Shaping a minibinder against Streptococcus repressor protein C2

The target was repressor protein C2 from Streptococcus, possibly a single domain of it: MEKLGDRLRKQRQLNKLTQQELADRIGINRGAYSNWENGKREPSFSKLIELSKLLNTTPNYLLGISDA

The starting design was a 94-residue minibinder: MKKIVRAEANLGVEGDRAKVGVLLVDEDNNVTVVEGDFPKEGNLKDDVRKLFKEIKEKYKVDKITLKAASDNSDEEYKEAQRLVKEIKKALGLQ

Modelled complex:
Amino acid sequence: MEKLGDRLRKQRQLNKLTQQELADRIGINRGAYSNWENGKREPSFSKLIELSKLLNTTPNYLLGISDA
Amino acid sequence: MKKIVRAEANLGVEGDRAKVGVLLVDEDNNVTVVEGDFPKEGNLKDDVRKLFKEIKEKYKVDKITLKAASDNSDEEYKEAQRLVKEIKKALGLQ
């Protein structure tokens, strides 16, 4: 079962962005972003919305409510 | 309006601000996020109480959970955890 972090990584890679590039675009530290991808921490729901828009996906997909 | 089946909030600290998002998922899996942005100092407990009251009334929700979010530094995350603990006590949340 894919977790939020796994879906983030997949969508980031589909958009051809590094972790640093994505973190810069959403205005956070790369280490903080990395913690989301590895499942160590969770993003705020505000950042989740920003991520979904930037990565051309939905919060539903990222949260595991819907599959792509 | 479809019935809400998940109502979960998280709070992150960003500088002197507390950023609160309330995730609402209905029975058809439609997602809505309601956002609040409050001073970390002052009457944060009352700000969150008011936000939750408005959401409960508008969306017919009985319970909203609250946890800390980690968007920023470890220090801001620890601060968010402390604030969440205080707010849950004040509002009688689990």

The binder laid its sheet against the target's F45, I49, L63 and I65, while its N10 hydrogen-bonded to the backbone of target P43 and F45. A binder loop, A69 to D71, met target W36, R41, E42, S44 and K47. Binder K67 and D74 formed salt bridges with target E42 and R41, respectively.

All structures and effects described here were computed, with each interface assessed on a prediction rather than measured. Every swap was made in the binder and compared with the best design so far.

1. N10H/N72D changed the asparagine bonded to the target backbone at P43 and F45, and another that grazed target I28 and A32. Predicted affinity fell sharply. H10 still leaned on F45 but lost the backbone bonds, while D72 made only glancing contacts. The missing bonds are a plausible cause, though neither swap was isolated.

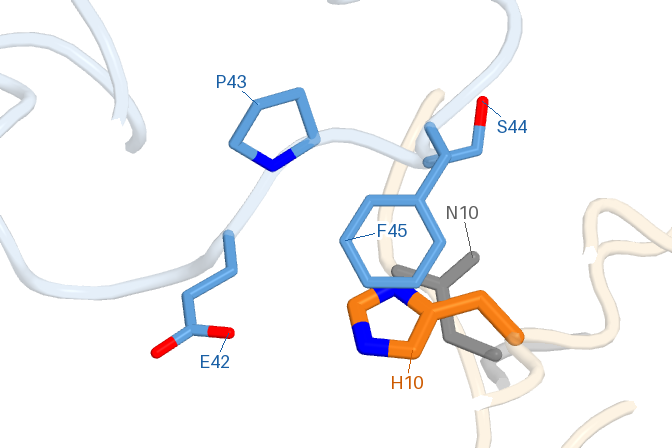
N10H beside target P43, S44 and F45, with the old side chain gray, the new one orange and target residues blue. Each close-up shows one of several predicted models, with close polar atoms joined by dashes; only those that persist from model to model count as bonds in the text.

2. E8M replaced a first-strand glutamate that brushed target F45. Predicted binding was essentially unchanged. Methionine settled against the ring, but binder N10 lost its bond to the F45 backbone and binder E35 its bond to target S46, perhaps cancelling any benefit.

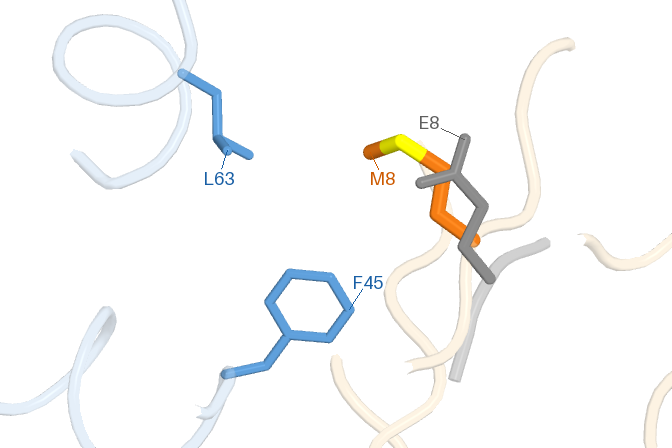
E8M with target F45 and L63.

3. S73I altered a loop serine with no steady target contact. The variant outperformed the starting design in silico and was carried forward. I73 only skimmed target N29, but neighbouring N72 now rested on target I28 and bonded to the target's N29 backbone. The branched side chain may have helped by positioning the loop.

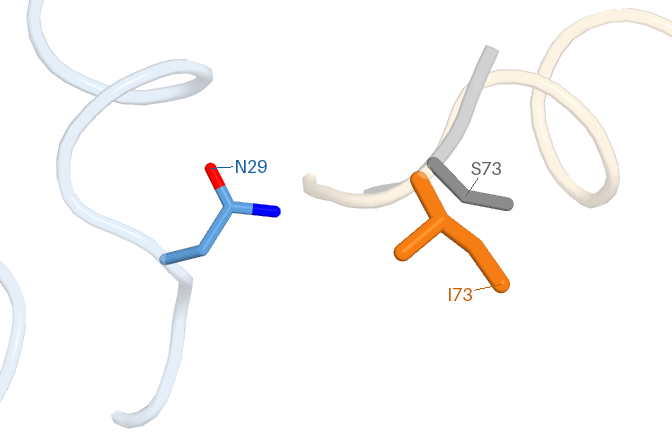
S73I near target N29.

4. L23A/K67H changed a leucine lying on target F45 and L63, and the lysine paired with target E42. The result was a predicted loss. Alanine no longer reached L63, and histidine offered E42 a hydrogen bond in place of the salt bridge. Either thinner hydrophobic packing or weaker charge pairing could account for it.

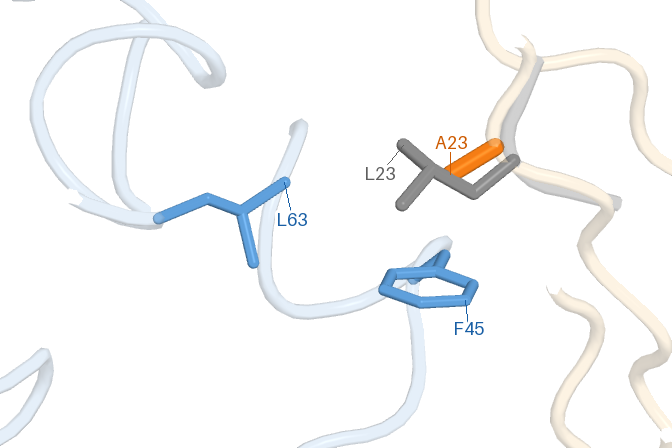
L23A with target F45 and L63.

5. A69T enlarged a loop alanine that sat against target S44. By the model, this design was far less likely to bind. Threonine kept that contact, but binder N10 lost its bonds to the target backbone and its packing on S44. There seems to be little room here for a branched side chain.

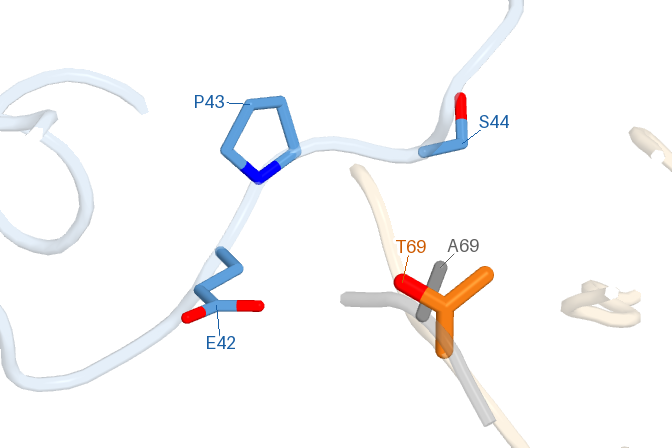
A69T beside target E42, P43 and S44.

6. D62S removed a charge from a loop position without steady target contact. Predicted affinity held level. Serine was equally uninvolved, as might be expected away from the interface.

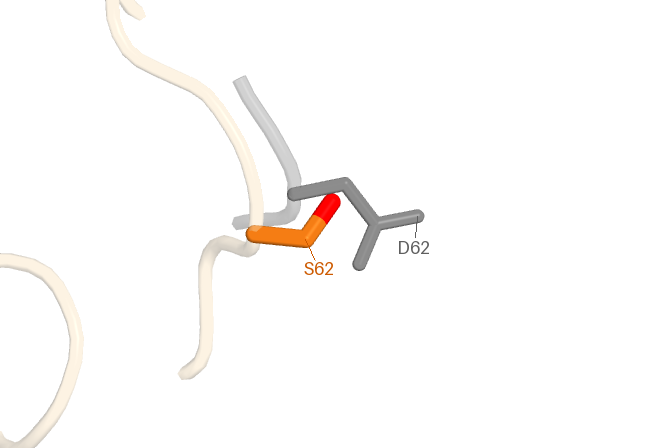
D62S, with no target residue close enough to be drawn.

7. S70G trimmed a serine that pressed on target R41 while its backbone bonded to target W36 and E42. The swap was predicted to strengthen binding and was kept. Glycine preserved the backbone bonds, although the R41 contact and binder K67's salt bridge disappeared. The contacts do not explain the gain, but glycine's conformational freedom may let the loop fit with less strain.

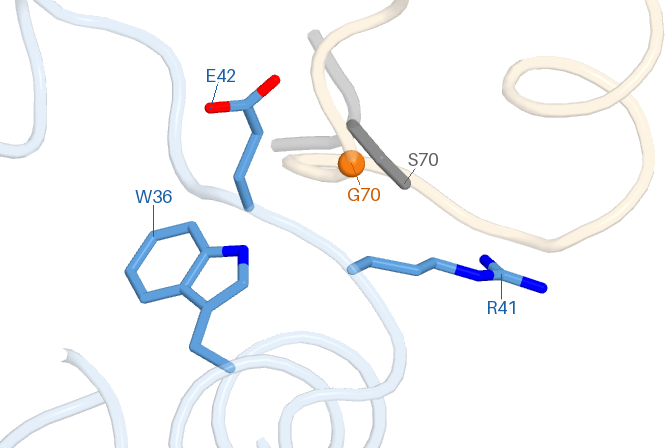
S70G with target W36, R41 and E42.

8. N72G removed a side chain that by now only grazed target A32 and R41. The model saw no real difference, and the swap was set aside. Glycine had the same light contacts, binder K67 regained its salt bridge, and I73 lay against target N29. The asparagine appeared dispensable.

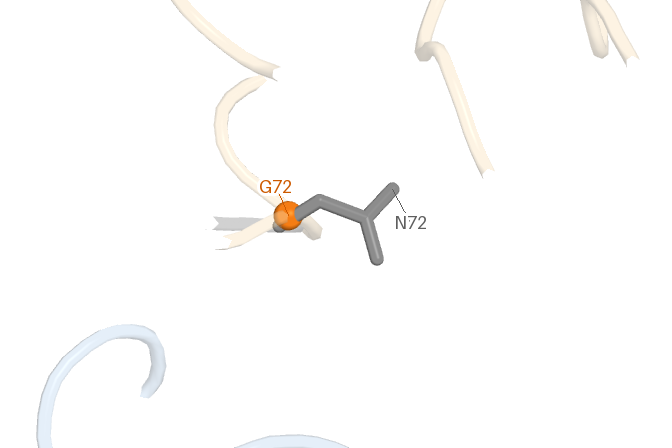
N72G, with no target residue near enough to be shown.

9. E35Q/D74S neutralized the glutamate hydrogen-bonded to target S46 and the aspartate paired with target R41. Predicted affinity fell. Q35 touched S46 without bonding to it, and S74 had no steady partner. Both acids probably offered useful polar interactions, but their shares of the loss cannot be separated.

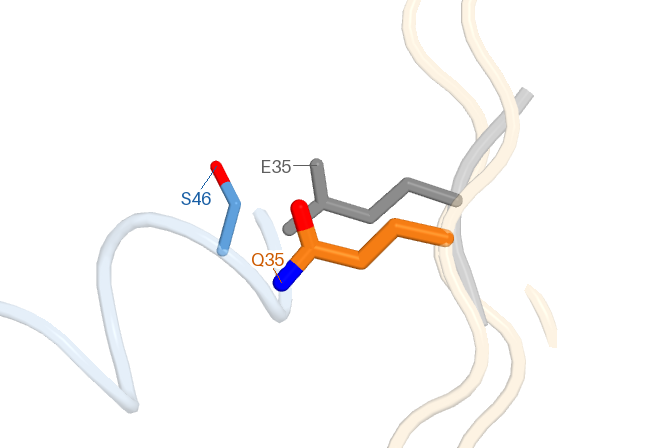
E35Q beside target S46.

10. D71N changed an aspartate that hydrogen-bonded to target S44 and nestled against target W36 and K47. This variant underperformed in silico. Asparagine kept the S44 bonds but lost contact with W36 and K47. Since the two side chains have nearly the same shape, the negative charge near K47 probably mattered.

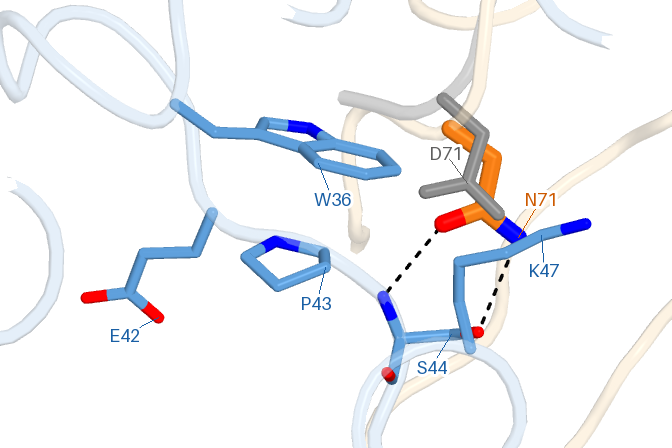
D71N among target W36, S44 and K47.

11. E35D shortened the acid bonded to target S46. There was neither a predicted gain nor a loss. Aspartate merely brushed S46, suggesting that this particular hydrogen bond contributed little.

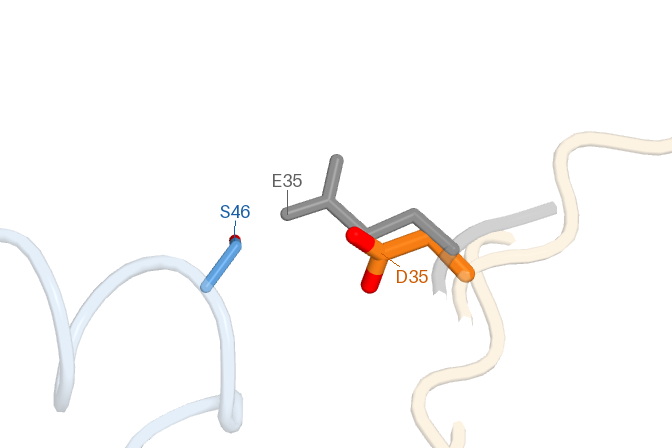
E35D next to target S46.

12. E35D/G70S combined the shorter acid facing target S46 with a serine in place of the glycine whose backbone bonded to target W36 and E42. The pair was predicted to weaken binding greatly. D35 bonded to S46, and S70 kept the backbone bonds and again pressed on target R41. Because E35D alone had been neutral, the serine was the likely cause, in agreement with round 7.

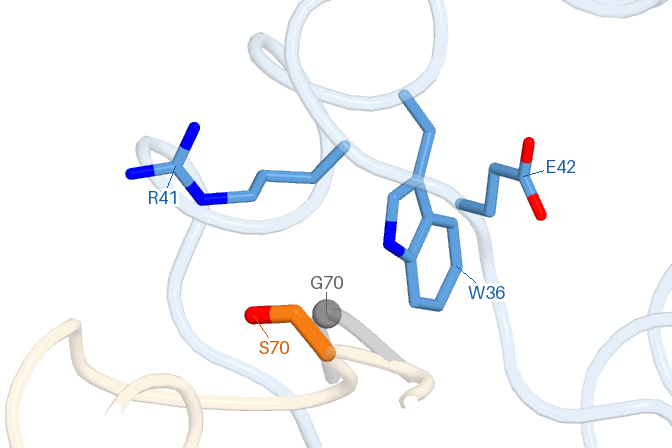
G70S with target W36, R41 and E42.

13. A68P/D71E changed a strand alanine that skimmed target E42 and lengthened the aspartate lying among target W36, S44 and K47. A large predicted loss followed. P68 had no steady contact, while E71 held S44 and K47 but, like N71 earlier, missed W36. The longer acid may have fitted poorly, or proline may have distorted the strand leading into the loop.

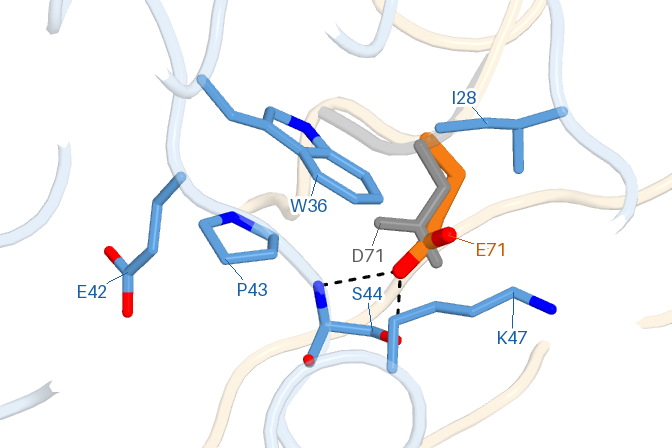
D71E among target W36, S44 and K47.

14. E8H put a ring in place of the glutamate at the edge of target F45. The design was less likely to bind, by the model. Histidine lay against F45, and binder N10 gained a bond to target E42, so the contacts leave the decline unexplained. As with methionine, closer contact with F45 from this position brought no benefit.

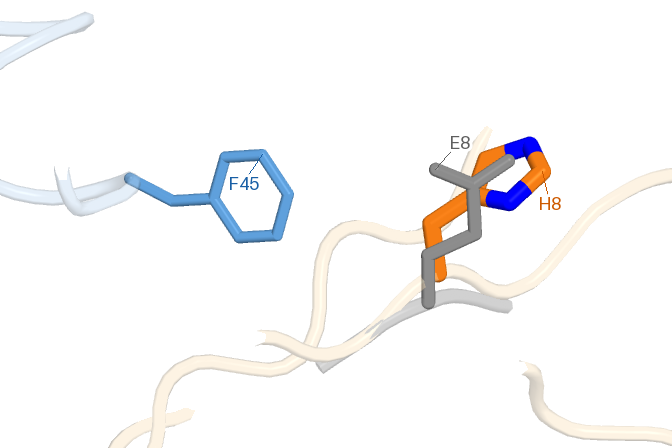
E8H against target F45.

15. G12A/N72G added a methyl group at a first-strand position with no steady target contact and removed the asparagine grazing target A32 and R41. Predicted affinity rose, and both swaps were carried forward. A12 lightly touched target S44, G72 kept the glancing contacts, and binder K67's salt bridge returned. N72G alone had been neutral, which points to G12A, by itself or in combination. Alanine may have steadied the strand or filled a small gap.

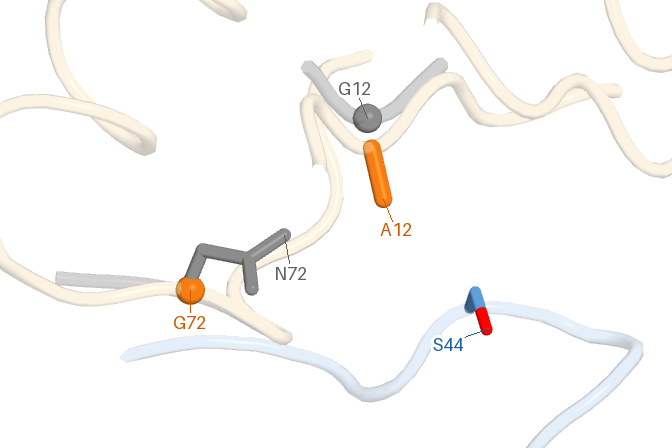
N72G and G12A, with target S44.

16. E8M/N29W changed the glutamate now resting on target F45 and the binder's N29, which lay on target I65 and bonded through its backbone to target N60. The pair underperformed in silico. Both new residues kept those contacts, leaving no clear explanation. Tryptophan's bulk is a suspect, although E8M had been neutral only in an earlier design.

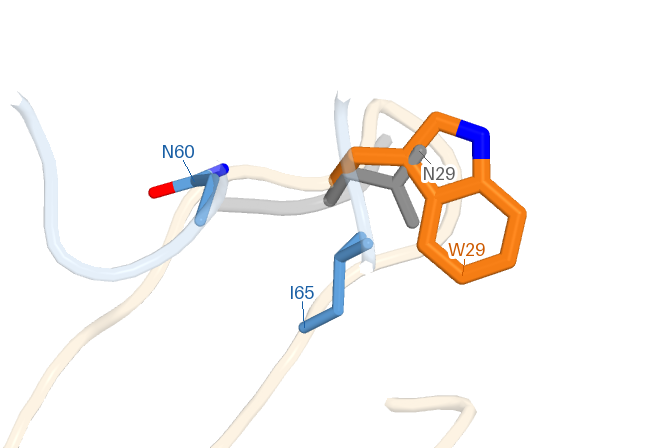
The binder's N29W with target N60 and I65.

17. L23H/D74S replaced the leucine on target F45 and L63 and the aspartate paired with target R41. The variant was much less likely to bind by the model, which could not place it on the target with confidence. Its contacts are therefore unknown. A polar ring on the hydrophobic patch may have compounded the removal of the acid.

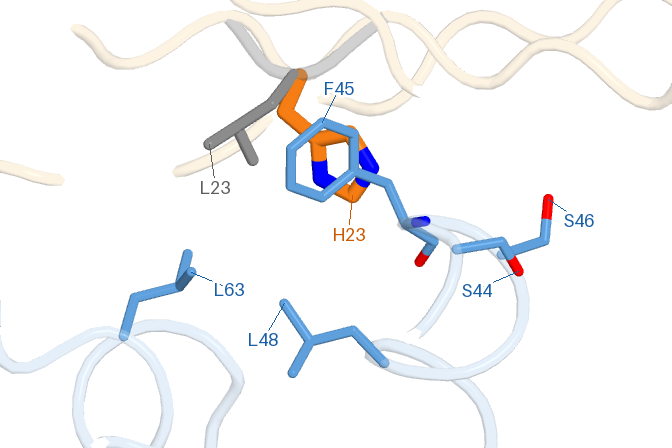
L23H near target F45 and L63, with the variant laid onto the earlier design's pose.

18. N10W/D74K changed the asparagine bonded to the target backbone and reversed the charge facing target R41. Predicted affinity dropped steeply. W10 touched target F45 but, like H10, made no backbone bonds, and K74 only grazed R41. Lost hydrogen bonding and repulsion between like charges could both have contributed.

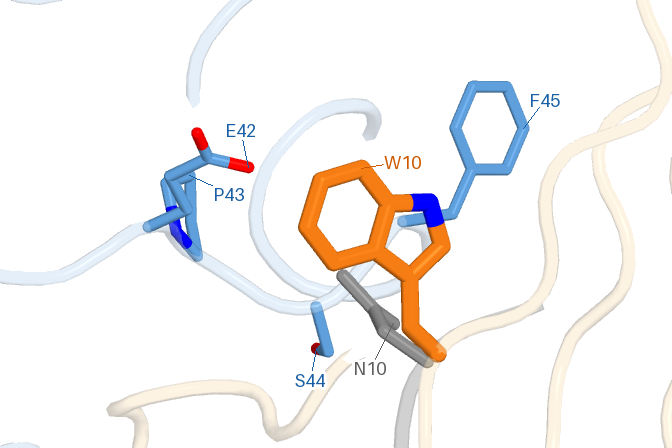
N10W beside target P43, S44 and F45.

19. A69T again replaced the alanine against target S44, this time with glycines nearby at binder positions 70 and 72. The predicted loss was large. Threonine reached target P43 as well as S44, while binder N10 lost its bond to the P43 backbone. Even in this more flexible loop, the extra bulk apparently disturbed N10.

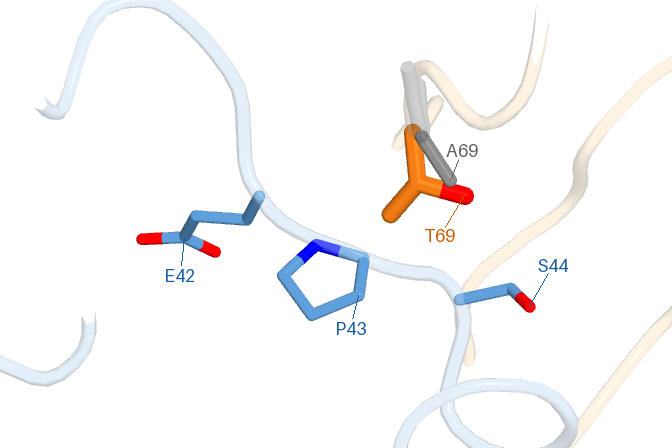
A69T with target E42, P43 and S44.

The best design overall came from round 15. It carried G12A/S70G/N72G/S73I, had a confidently predicted interface, and far outperformed the start in silico.

Its sequence was: MKKIVRAEANLAVEGDRAKVGVLLVDEDNNVTVVEGDFPKEGNLKDDVRKLFKEIKEKYKVDKITLKAAGDGIDEEYKEAQRLVKEIKKALGLQ

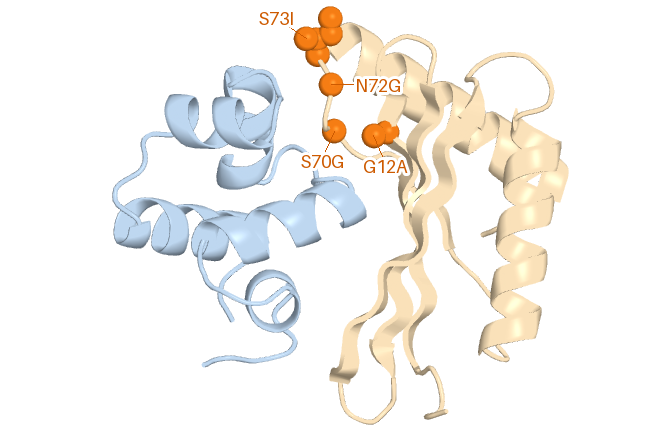
The whole final complex, with the target pale blue, the binder pale orange and the side chains that differ from the start as orange spheres.

The predictions favor a binder that fits closely along the target's R41 to K47 stretch. On the binder, they favor asparagine at 10 to bond to the target backbone, alanine at 69 against target S44, glycine at 70 with its backbone bonded to target W36 and E42, and aspartate at 71 between target W36 and S44. Isoleucine at 73, and probably alanine at 12, add to the modelled fit.

Around this centre, the best design covers the target's F45, I49, L63 and I65 with binder L23, V25 and V33, and matches target R41 and E42 with binder D74 and K67. The case for L23, K67 and D74, like that for N10, rests on paired swaps. Binder positions 62 and 72 appear tolerant, and either acid serves at 35. The predictions argue against rings at 10, extra bulk at 69 or 70, loss of the acid at 71 or 74, and a small or polar residue at 23. Added contact with target F45 from position 8 brought no predicted gain.